Tuning a nanobody against fluoroacetyl-CoA thioesterase

The starting design is a nanobody whose three binding loops lie across the beta strands of a bacterial fluoroacetyl-CoA thioesterase.

Target: MVDFARYIPPDASAETQRRVSKAMSVNPPRRPGGEVLSTPALVLVMERTCVRACQRYLPPGFTTVGYHLDVRHLAPLRMGEVVRVRARLEALEGNKLTFQVEAFGPNGQKIGEGIHRRAIIPIKG

Starting design: QVQLVESGGGLVQAGGSLRLSCAASGRTFSILGMGWFRQAQGKEREFVATIRWILDRTYYTNSVKGRFTISRDDATNTVYLQMNSLKPEDTAIYYCAARVRYSSRGFKSPDFYDYWGQGTQVTVSS

The predicted pose of the binder on its target:
């Protein structure tokens, strides 16, 4: 097995920012101006941020696939507001990666947090 | 670049309680987890408890499970160890530790903690 720890730096991390779009939003009460970031959209930004934290370090011919999420959606974020997501690698066990991930809104309010796990796999034709 | 300061140690009778504190300062945004280790006279430093910085997942060594509780206060970057039903065999120097790097092995080894406090003595008399 490839020793992936030789490639991935000890502080592997990433941040992303996204303005909450209508496509990322839900408005179940159907109130004017009631659009808020959906949980699935939050989770997608979190997952993409984890990929960003490790993808560029992988040796040639490898990628990752996600297989576990444990996420808390702690506060709403309105359409038009910016979500900032930070992912930090916490464990690398064989080919398995575990990330701590956090999401923040305006004024640094935490809107979500969780753990995401990915497996490193070969890119085989 | 992370500094850890322990407090709360002392002398207590068997069956008593103590609460240890560990205040973190410096680059605390980099912390992935914090824990407690202890070292009794003439023995190796051993794992006691750890807490993950996200979701507050906790782990304990078997001999303290049910008696000790690790917790954190995010606002103050402080980790606590509430020690109840203390026994003479809990007598040791207790060290706070923090990790800022990923682990390729479990969180119970001291080798995977990057920063350490100076230690605080806990003495449990019979």
């Amino acid at each position: 097995m490839v020793d992936f720890a030789r490639y991935i730096p000890p502080d592997a991390s990433a941040e992303t920012q996204r303005r909450v779009s209508k496509a990322m939003s839900v408005n179940p009460p159907r109130r004017p101006g009631g659009e808020v970031l959906s949980t699935p959209a939050l989770v997608l930004v979190m997952e993409r941020t984890c990929v960003r934290a490790c993808q560029r370090y992988l040796p040639p011919g490898f990628t990752t696939v996600g297989y576990h999420l444990d996420v808390r959606h702690l506060a709403p974020l309105r359409m038009g507001e910016v979500v900032r997501v930070r992912a930090r690698l916490e464990a690398l066990e064989g080919n398995k990666l575990t990330f701590q991930v956090e999401a923040f809104g305006p004024n640094g309010q935490k809107i979500g947090e969780g753990i995401h796990r990915r497996a490193i796999i070969p890119i085989k034709g | 670049q992370v500094q850890l300061v322990e407090s709360g140690g002392g002398l207590v009778q068997a069956g008593g309680s103590l609460r240890l504190s560990c205040a973190a300062s410096g680059r605390t945004f980099s912390i992935l987890g914090m824990g407690w280790f202890r070292q009794a006279q003439g023995k190796e430093r051993e794992f006691v408890a750890t807490i993950r910085w996200i979701l507050d997942r906790t782990y304990y060594t078997n001999s303290v499970k049910g008696r000790f509780t690790i917790s954190r206060d995010d606002a103050t970057n402080t980790v606590y160890l509430q020690m109840n039903s203390l026994k003479p065999e809990d007598t040791a120097i207790y060290y706070c530790a923090a990790r800022v790097r990923y682990s390729s092995r479990g969180f119970k080894s001291p080798d995977f903690y990057d920063y350490w406090g100076q230690g605080t003595q806990v003495t449990v008399s019979s």

CDR1 sits by the target's Arg88 and Gln100, CDR2 covers the strands around its Ile115, and CDR3 lies between its Glu90 strand and Pro10 loop. Numbering is sequential along each chain, and every change is in the nanobody. All structures and outcomes here are computed, with none confirmed by experiment. The starting design is the current lead until another scores above it.

What happens with p.Leu32Glu in CDR1 and p.Ser104Arg in CDR3?

Result: The design scores far below the current lead, with no reliable pose. Leu32 rests against the target's Arg88, Glu90 and Gln100, while Ser104 only grazes its Leu92 and Glu93. A glutamate may be repelled by Glu90, but either change could be responsible.

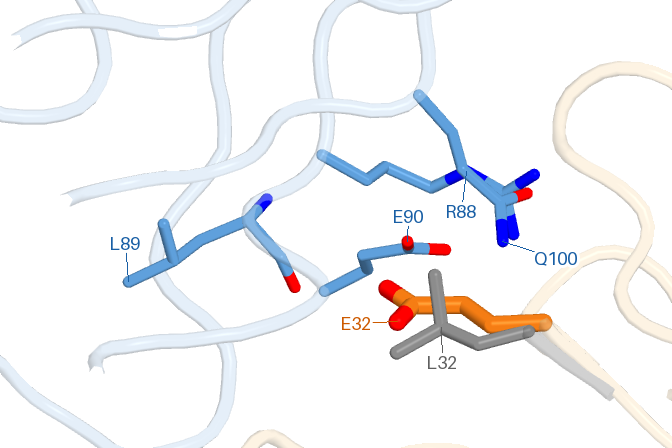
p.Leu32Glu overlaid on the lead's pose, with the old side chain gray, the new one orange and target Arg88, Glu90 and Gln100 blue. Each close-up shows one of several predicted models, with close polar atoms joined by dashes; a bond that most other predictions lack is treated as absent in the text.

How does p.Ser103Lys in CDR3 fare?

Result: It is a much poorer predicted binder. Ser103 forms backbone-to-backbone hydrogen bonds with the target's Glu90 and Leu92. The lysine design cannot be placed with confidence, perhaps because this close pairing leaves little room for a long side chain.

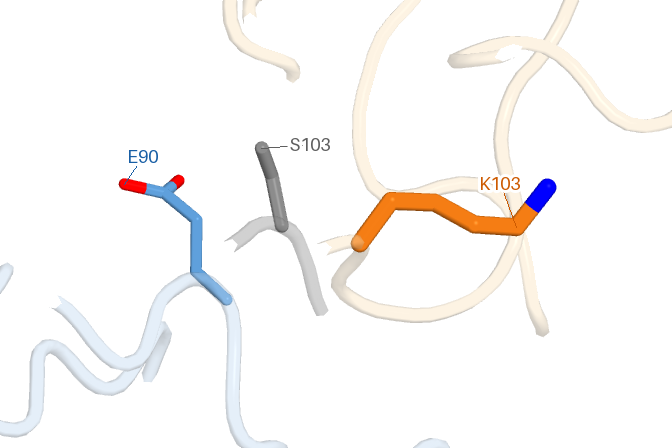
p.Ser103Lys beside target Glu90.

What about p.Ser104Phe, one position along?

Result: This scores far below the current lead, and its placement is uncertain. Ser104 hardly meets the target, so lost contacts do not explain the drop.

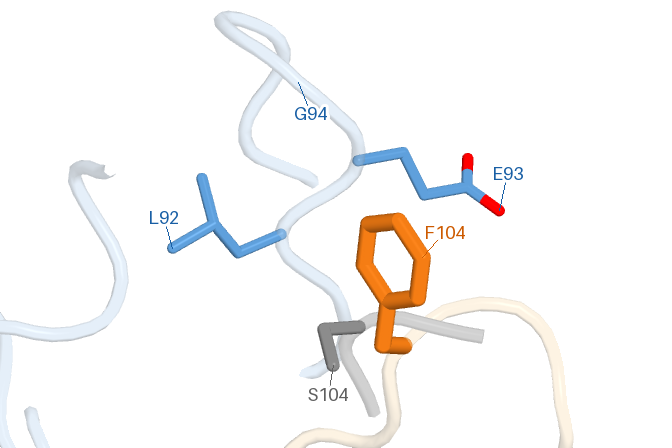
p.Ser104Phe with target Leu92, Glu93 and Gly94.

What does p.Arg52Thr do in CDR2?

Result: It makes a far poorer predicted binder, without a dependable pose. Arg52 forms a salt bridge with the target's Glu90 and lies against its Ile115, although close to its like-charged Arg117. Short, neutral threonine cannot supply that bridge.

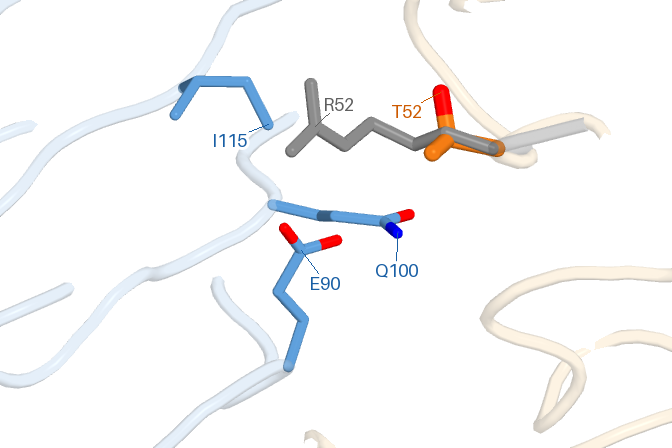
p.Arg52Thr overlaid on the lead's pose, near target Glu90, Gln100 and Ile115.

How does p.Arg52His compare?

Result: It also scores far below the current lead, with no clear placement. Histidine is shorter than arginine and mostly uncharged, so it is probably a weak partner for the target's Glu90.

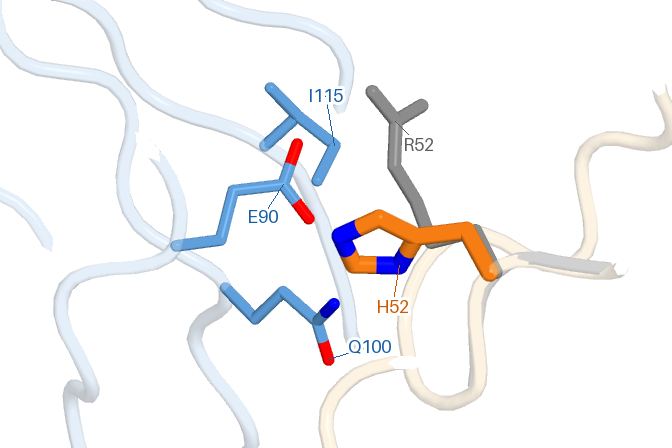
p.Arg52His overlaid on the lead's pose, near target Glu90, Gln100 and Ile115.

What follows from p.Ile31Ala with p.Leu32Asp in CDR1?

Result: The pair scores far below the current lead, and its contacts are uncertain. In the lead, Ile31 and Leu32 make backbone hydrogen bonds to the target's Arg88 and Gln100, respectively. Both changes remove hydrophobic surface, and aspartate would put an acid near the target's Glu90. Either effect could matter.

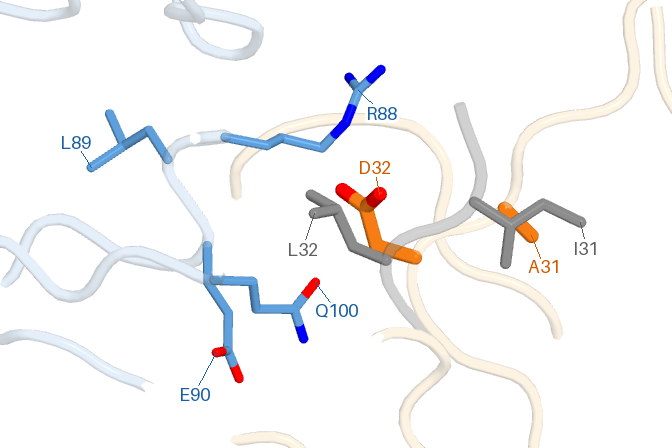
p.Ile31Ala and p.Leu32Asp with target Arg88, Glu90 and Gln100.

What about p.Leu55Val in CDR2 with p.Tyr102Phe in CDR3?

Result: This is a much poorer predicted binder, lacking a trustworthy pose. Leu55 covers the target's Asp70, Arg72 and Glu113 through Ile115. Tyr102 nestles between the target's Pro10 loop and Glu90 strand, hydrogen bonding to its Ile8 backbone. Valine has less reach and phenylalanine lacks the hydroxyl, so even these conservative changes could each remove something useful.

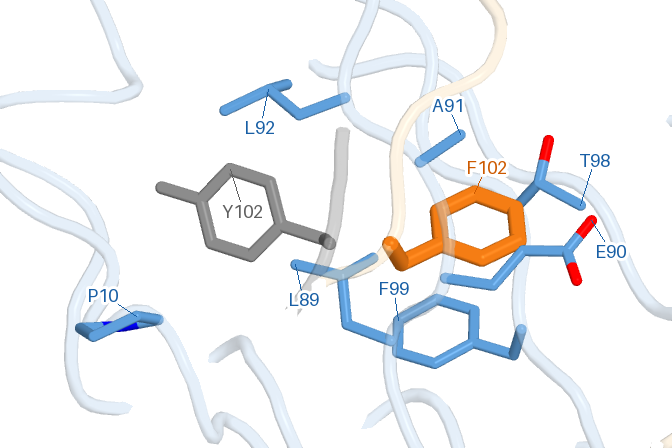
p.Tyr102Phe overlaid on the lead's pose, among target Pro10, Leu89, Glu90 and Leu92.

How do p.Arg52Lys and p.Leu55Val fare together?

Result: They score far below the current lead, and the model cannot settle on a pose. Lysine keeps the positive charge but lacks arginine's broad hydrogen-bonding tip for the target's Glu90. Since Leu55 also changes, this does not show whether charge alone suffices.

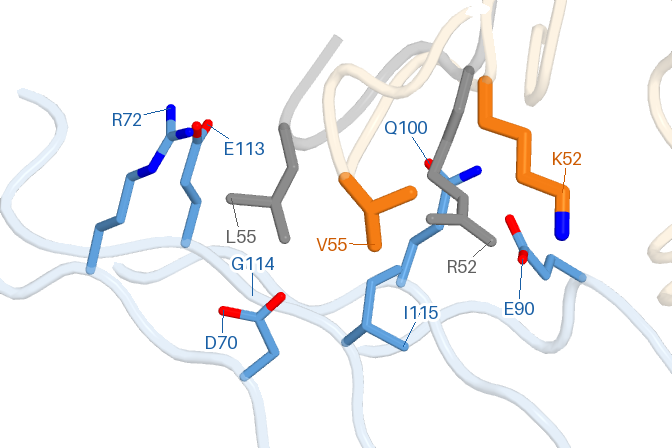
p.Arg52Lys and p.Leu55Val overlaid on the lead's pose, near target Asp70, Glu90 and Ile115.

What does p.Arg52Trp do?

Result: The design is a far poorer predicted binder, with an unresolved interface. Tryptophan could in principle lean on the target's Ile115, but its rigid ring offers no charge to the target's Glu90.

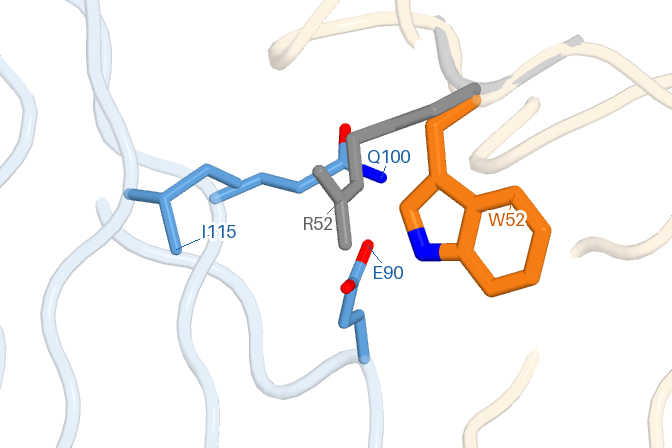
p.Arg52Trp overlaid on the lead's pose, near target Glu90, Gln100 and Ile115.

And p.Arg52Tyr with p.Leu55Ala?

Result: This scores far below the current lead and has no reliable placement. Tyrosine gives up the salt bridge, while alanine removes most of the side chain covering the target's Glu113 through Ile115. Both losses may contribute.

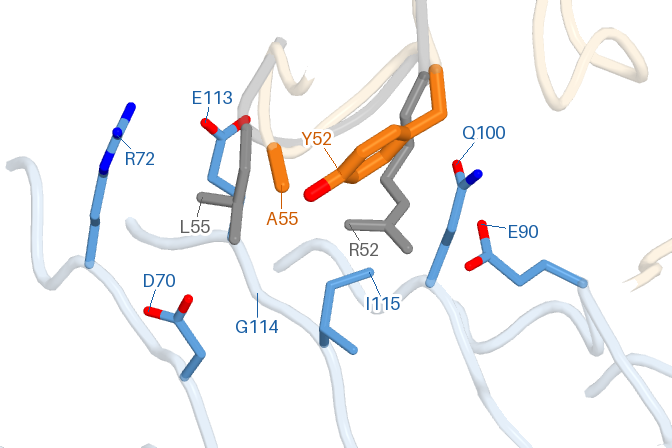
p.Arg52Tyr and p.Leu55Ala overlaid on the lead's pose, near target Glu90, Glu113 and Ile115.

What happens with p.Leu55Thr alone?

Result: It is a much poorer predicted binder, and its pose is in doubt. Threonine is shorter, more polar and branched nearer the backbone. This suggests that the patch around the target's Gly114 and Ile115 favors leucine's longer hydrophobic side chain.

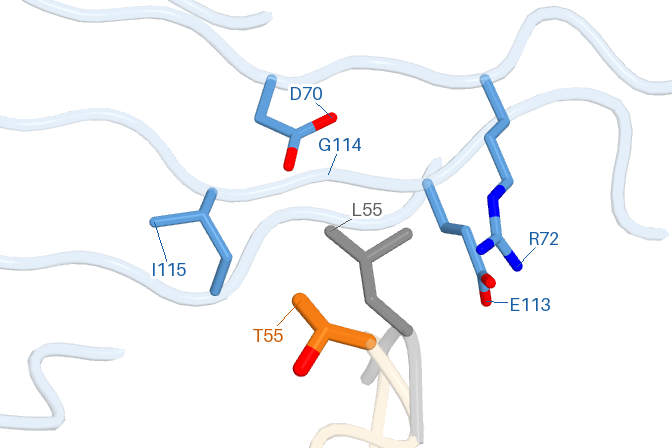
p.Leu55Thr overlaid on the lead's pose, near target Asp70, Arg72, Gly114 and Ile115.

How does p.Trp53Asn in CDR2 fare?

Result: It scores above the starting design and becomes the current lead. Both tryptophan and asparagine only brush the target's Gln100, but the neighboring nanobody residue Ile54 gains contact with the target's Ile115. Removing a bulky, little-used ring may let the loop settle more closely.

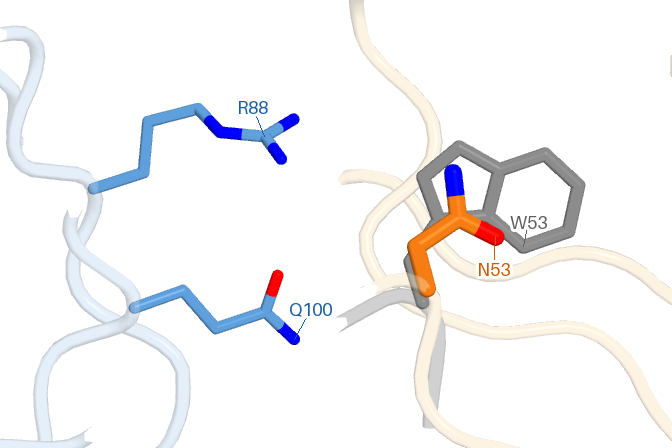
p.Trp53Asn with target Arg88 and Gln100.

With Asn53 in place, what do p.Phe29Asp in CDR1 and p.Arg99Lys in CDR3 do?

Result: They give a better predicted binder, and both join the current lead. Arg99, which began with a salt bridge to the target's Glu90, only skims it in the Asn53 design. Lys99 rests against Glu90 and hydrogen bonds to its backbone. Asp29 keeps a backbone hydrogen bond to the target's Arg88 but loses the one to its Arg86, and the nanobody's Arg52 loses contact with the target's Gln100. Lysine's closer fit may help, as may an acid near two arginines, but their shares cannot be separated.

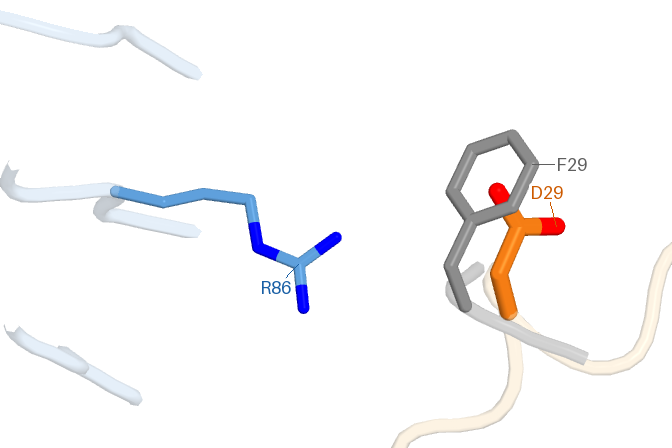
p.Phe29Asp beside target Arg86.

What about p.Ile54Tyr in CDR2 with p.Arg101Tyr in CDR3?

Result: The design scores far below the current lead and cannot be positioned reliably. Ile54 sits against the target's Gln100, Glu102 and Glu113 through Ile115, where a ring may be too large. Replacing Arg101, which touches the target's Pro10, could also contribute.

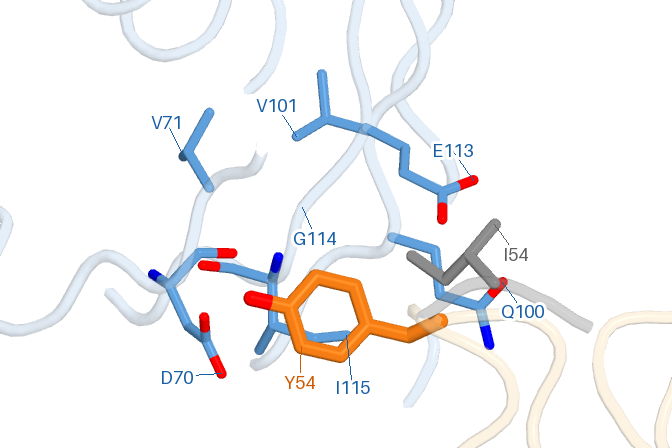
p.Ile54Tyr overlaid on the lead's pose, near target Gln100, Glu113 and Ile115.

How do p.Ile54Val and p.Arg101Leu fare at the same positions?

Result: This design scores above the current lead and replaces it. Val54 keeps isoleucine's contacts except the target's Gly114, while Leu101 touches the target's Asp11 as well as its Pro10. Leucine may suit proline's nonpolar ring, and valine may fit the strands more easily, though neither is tested alone.

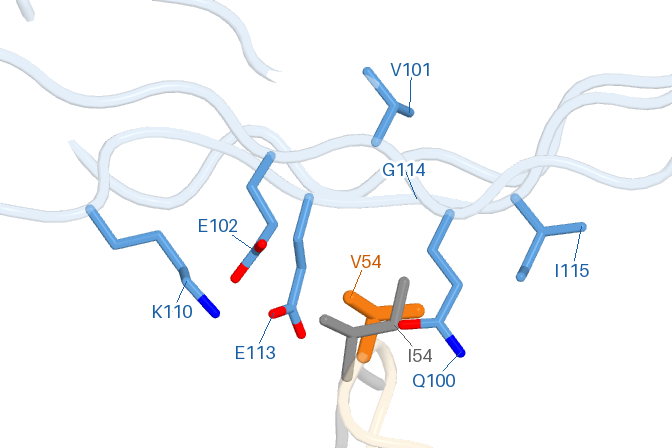
p.Ile54Val with target Gln100, Glu102, Glu113 and Ile115.

What comes of p.Leu32Met with p.Arg52Glu?

Result: It is a far poorer predicted binder, with no convincing pose. Glutamate might complement the target's Arg117, but it would turn the salt bridge with the target's Glu90 into a repulsion. Methionine may also disturb Leu32's fit against the target's Arg88 and Gln100.

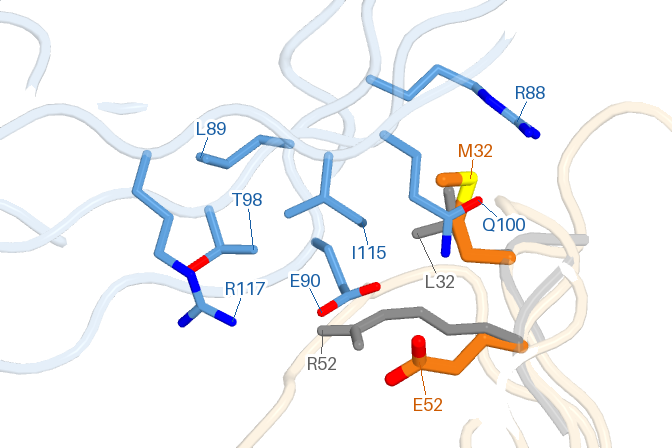
p.Leu32Met and p.Arg52Glu overlaid on the lead's pose, near target Arg88, Glu90 and Arg117.

What does p.Lys99His do in CDR3?

Result: It scores about level with the current lead, so Lys99 stays. Histidine keeps the same contact with the target's Glu90, including the hydrogen bond to its backbone. Elsewhere in the nanobody, Asp56 gains a salt bridge to target Arg72, Arg57 switches from target Asp70 to Glu90, and Ser104 hydrogen bonds to the backbone of target Leu92. Arg52 leaves the target's Ile115 and Arg117. These shifts may roughly cancel.

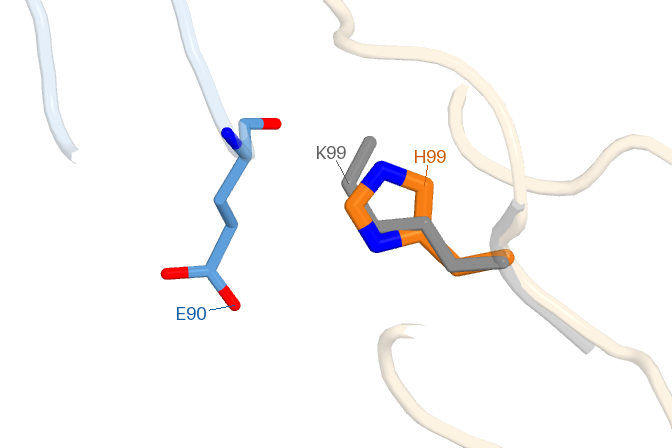
p.Lys99His beside target Glu90.

The best design carries p.Phe29Asp, p.Trp53Asn, p.Ile54Val, p.Arg99Lys and p.Arg101Leu. It scores far above the start and has a confidently predicted interface.

Final design: QVQLVESGGGLVQAGGSLRLSCAASGRTDSILGMGWFRQAQGKEREFVATIRNVLDRTYYTNSVKGRFTISRDDATNTVYLQMNSLKPEDTAIYYCAAKVLYSSRGFKSPDFYDYWGQGTQVTVSS

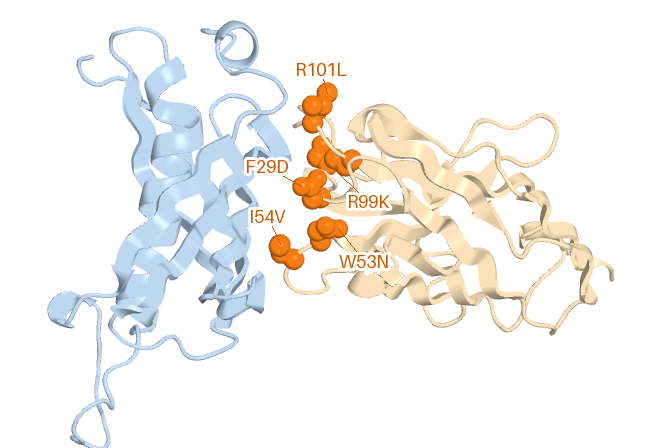
The final complex, with the target pale blue, the nanobody pale orange and the changed side chains as orange spheres.

Against this target, the predictions favor a binder built around the target's Glu90 and the nearby strands. On the nanobody, they favor arginine at 52 for the salt bridge and leucine at 55 to cover the patch by the target's Ile115. Small serines are preferred at 103, where the backbones pair, and at 104. Single changes support all four choices. Leu32 and Tyr102 also carry much of the modelled interface and look worth keeping, although they are changed only in pairs.

Around that core, the predictions favor a small polar asparagine at 53, compact valine at 54 together with hydrophobic leucine at 101, and aspartate at 29 together with lysine or histidine at 99. They disfavor replacing Arg52, shortening Leu55, or putting bulky side chains at 103 or 104. Less certainly, because the evidence comes from paired changes, they also disfavor an acid at 32 and tyrosines at 54 and 101.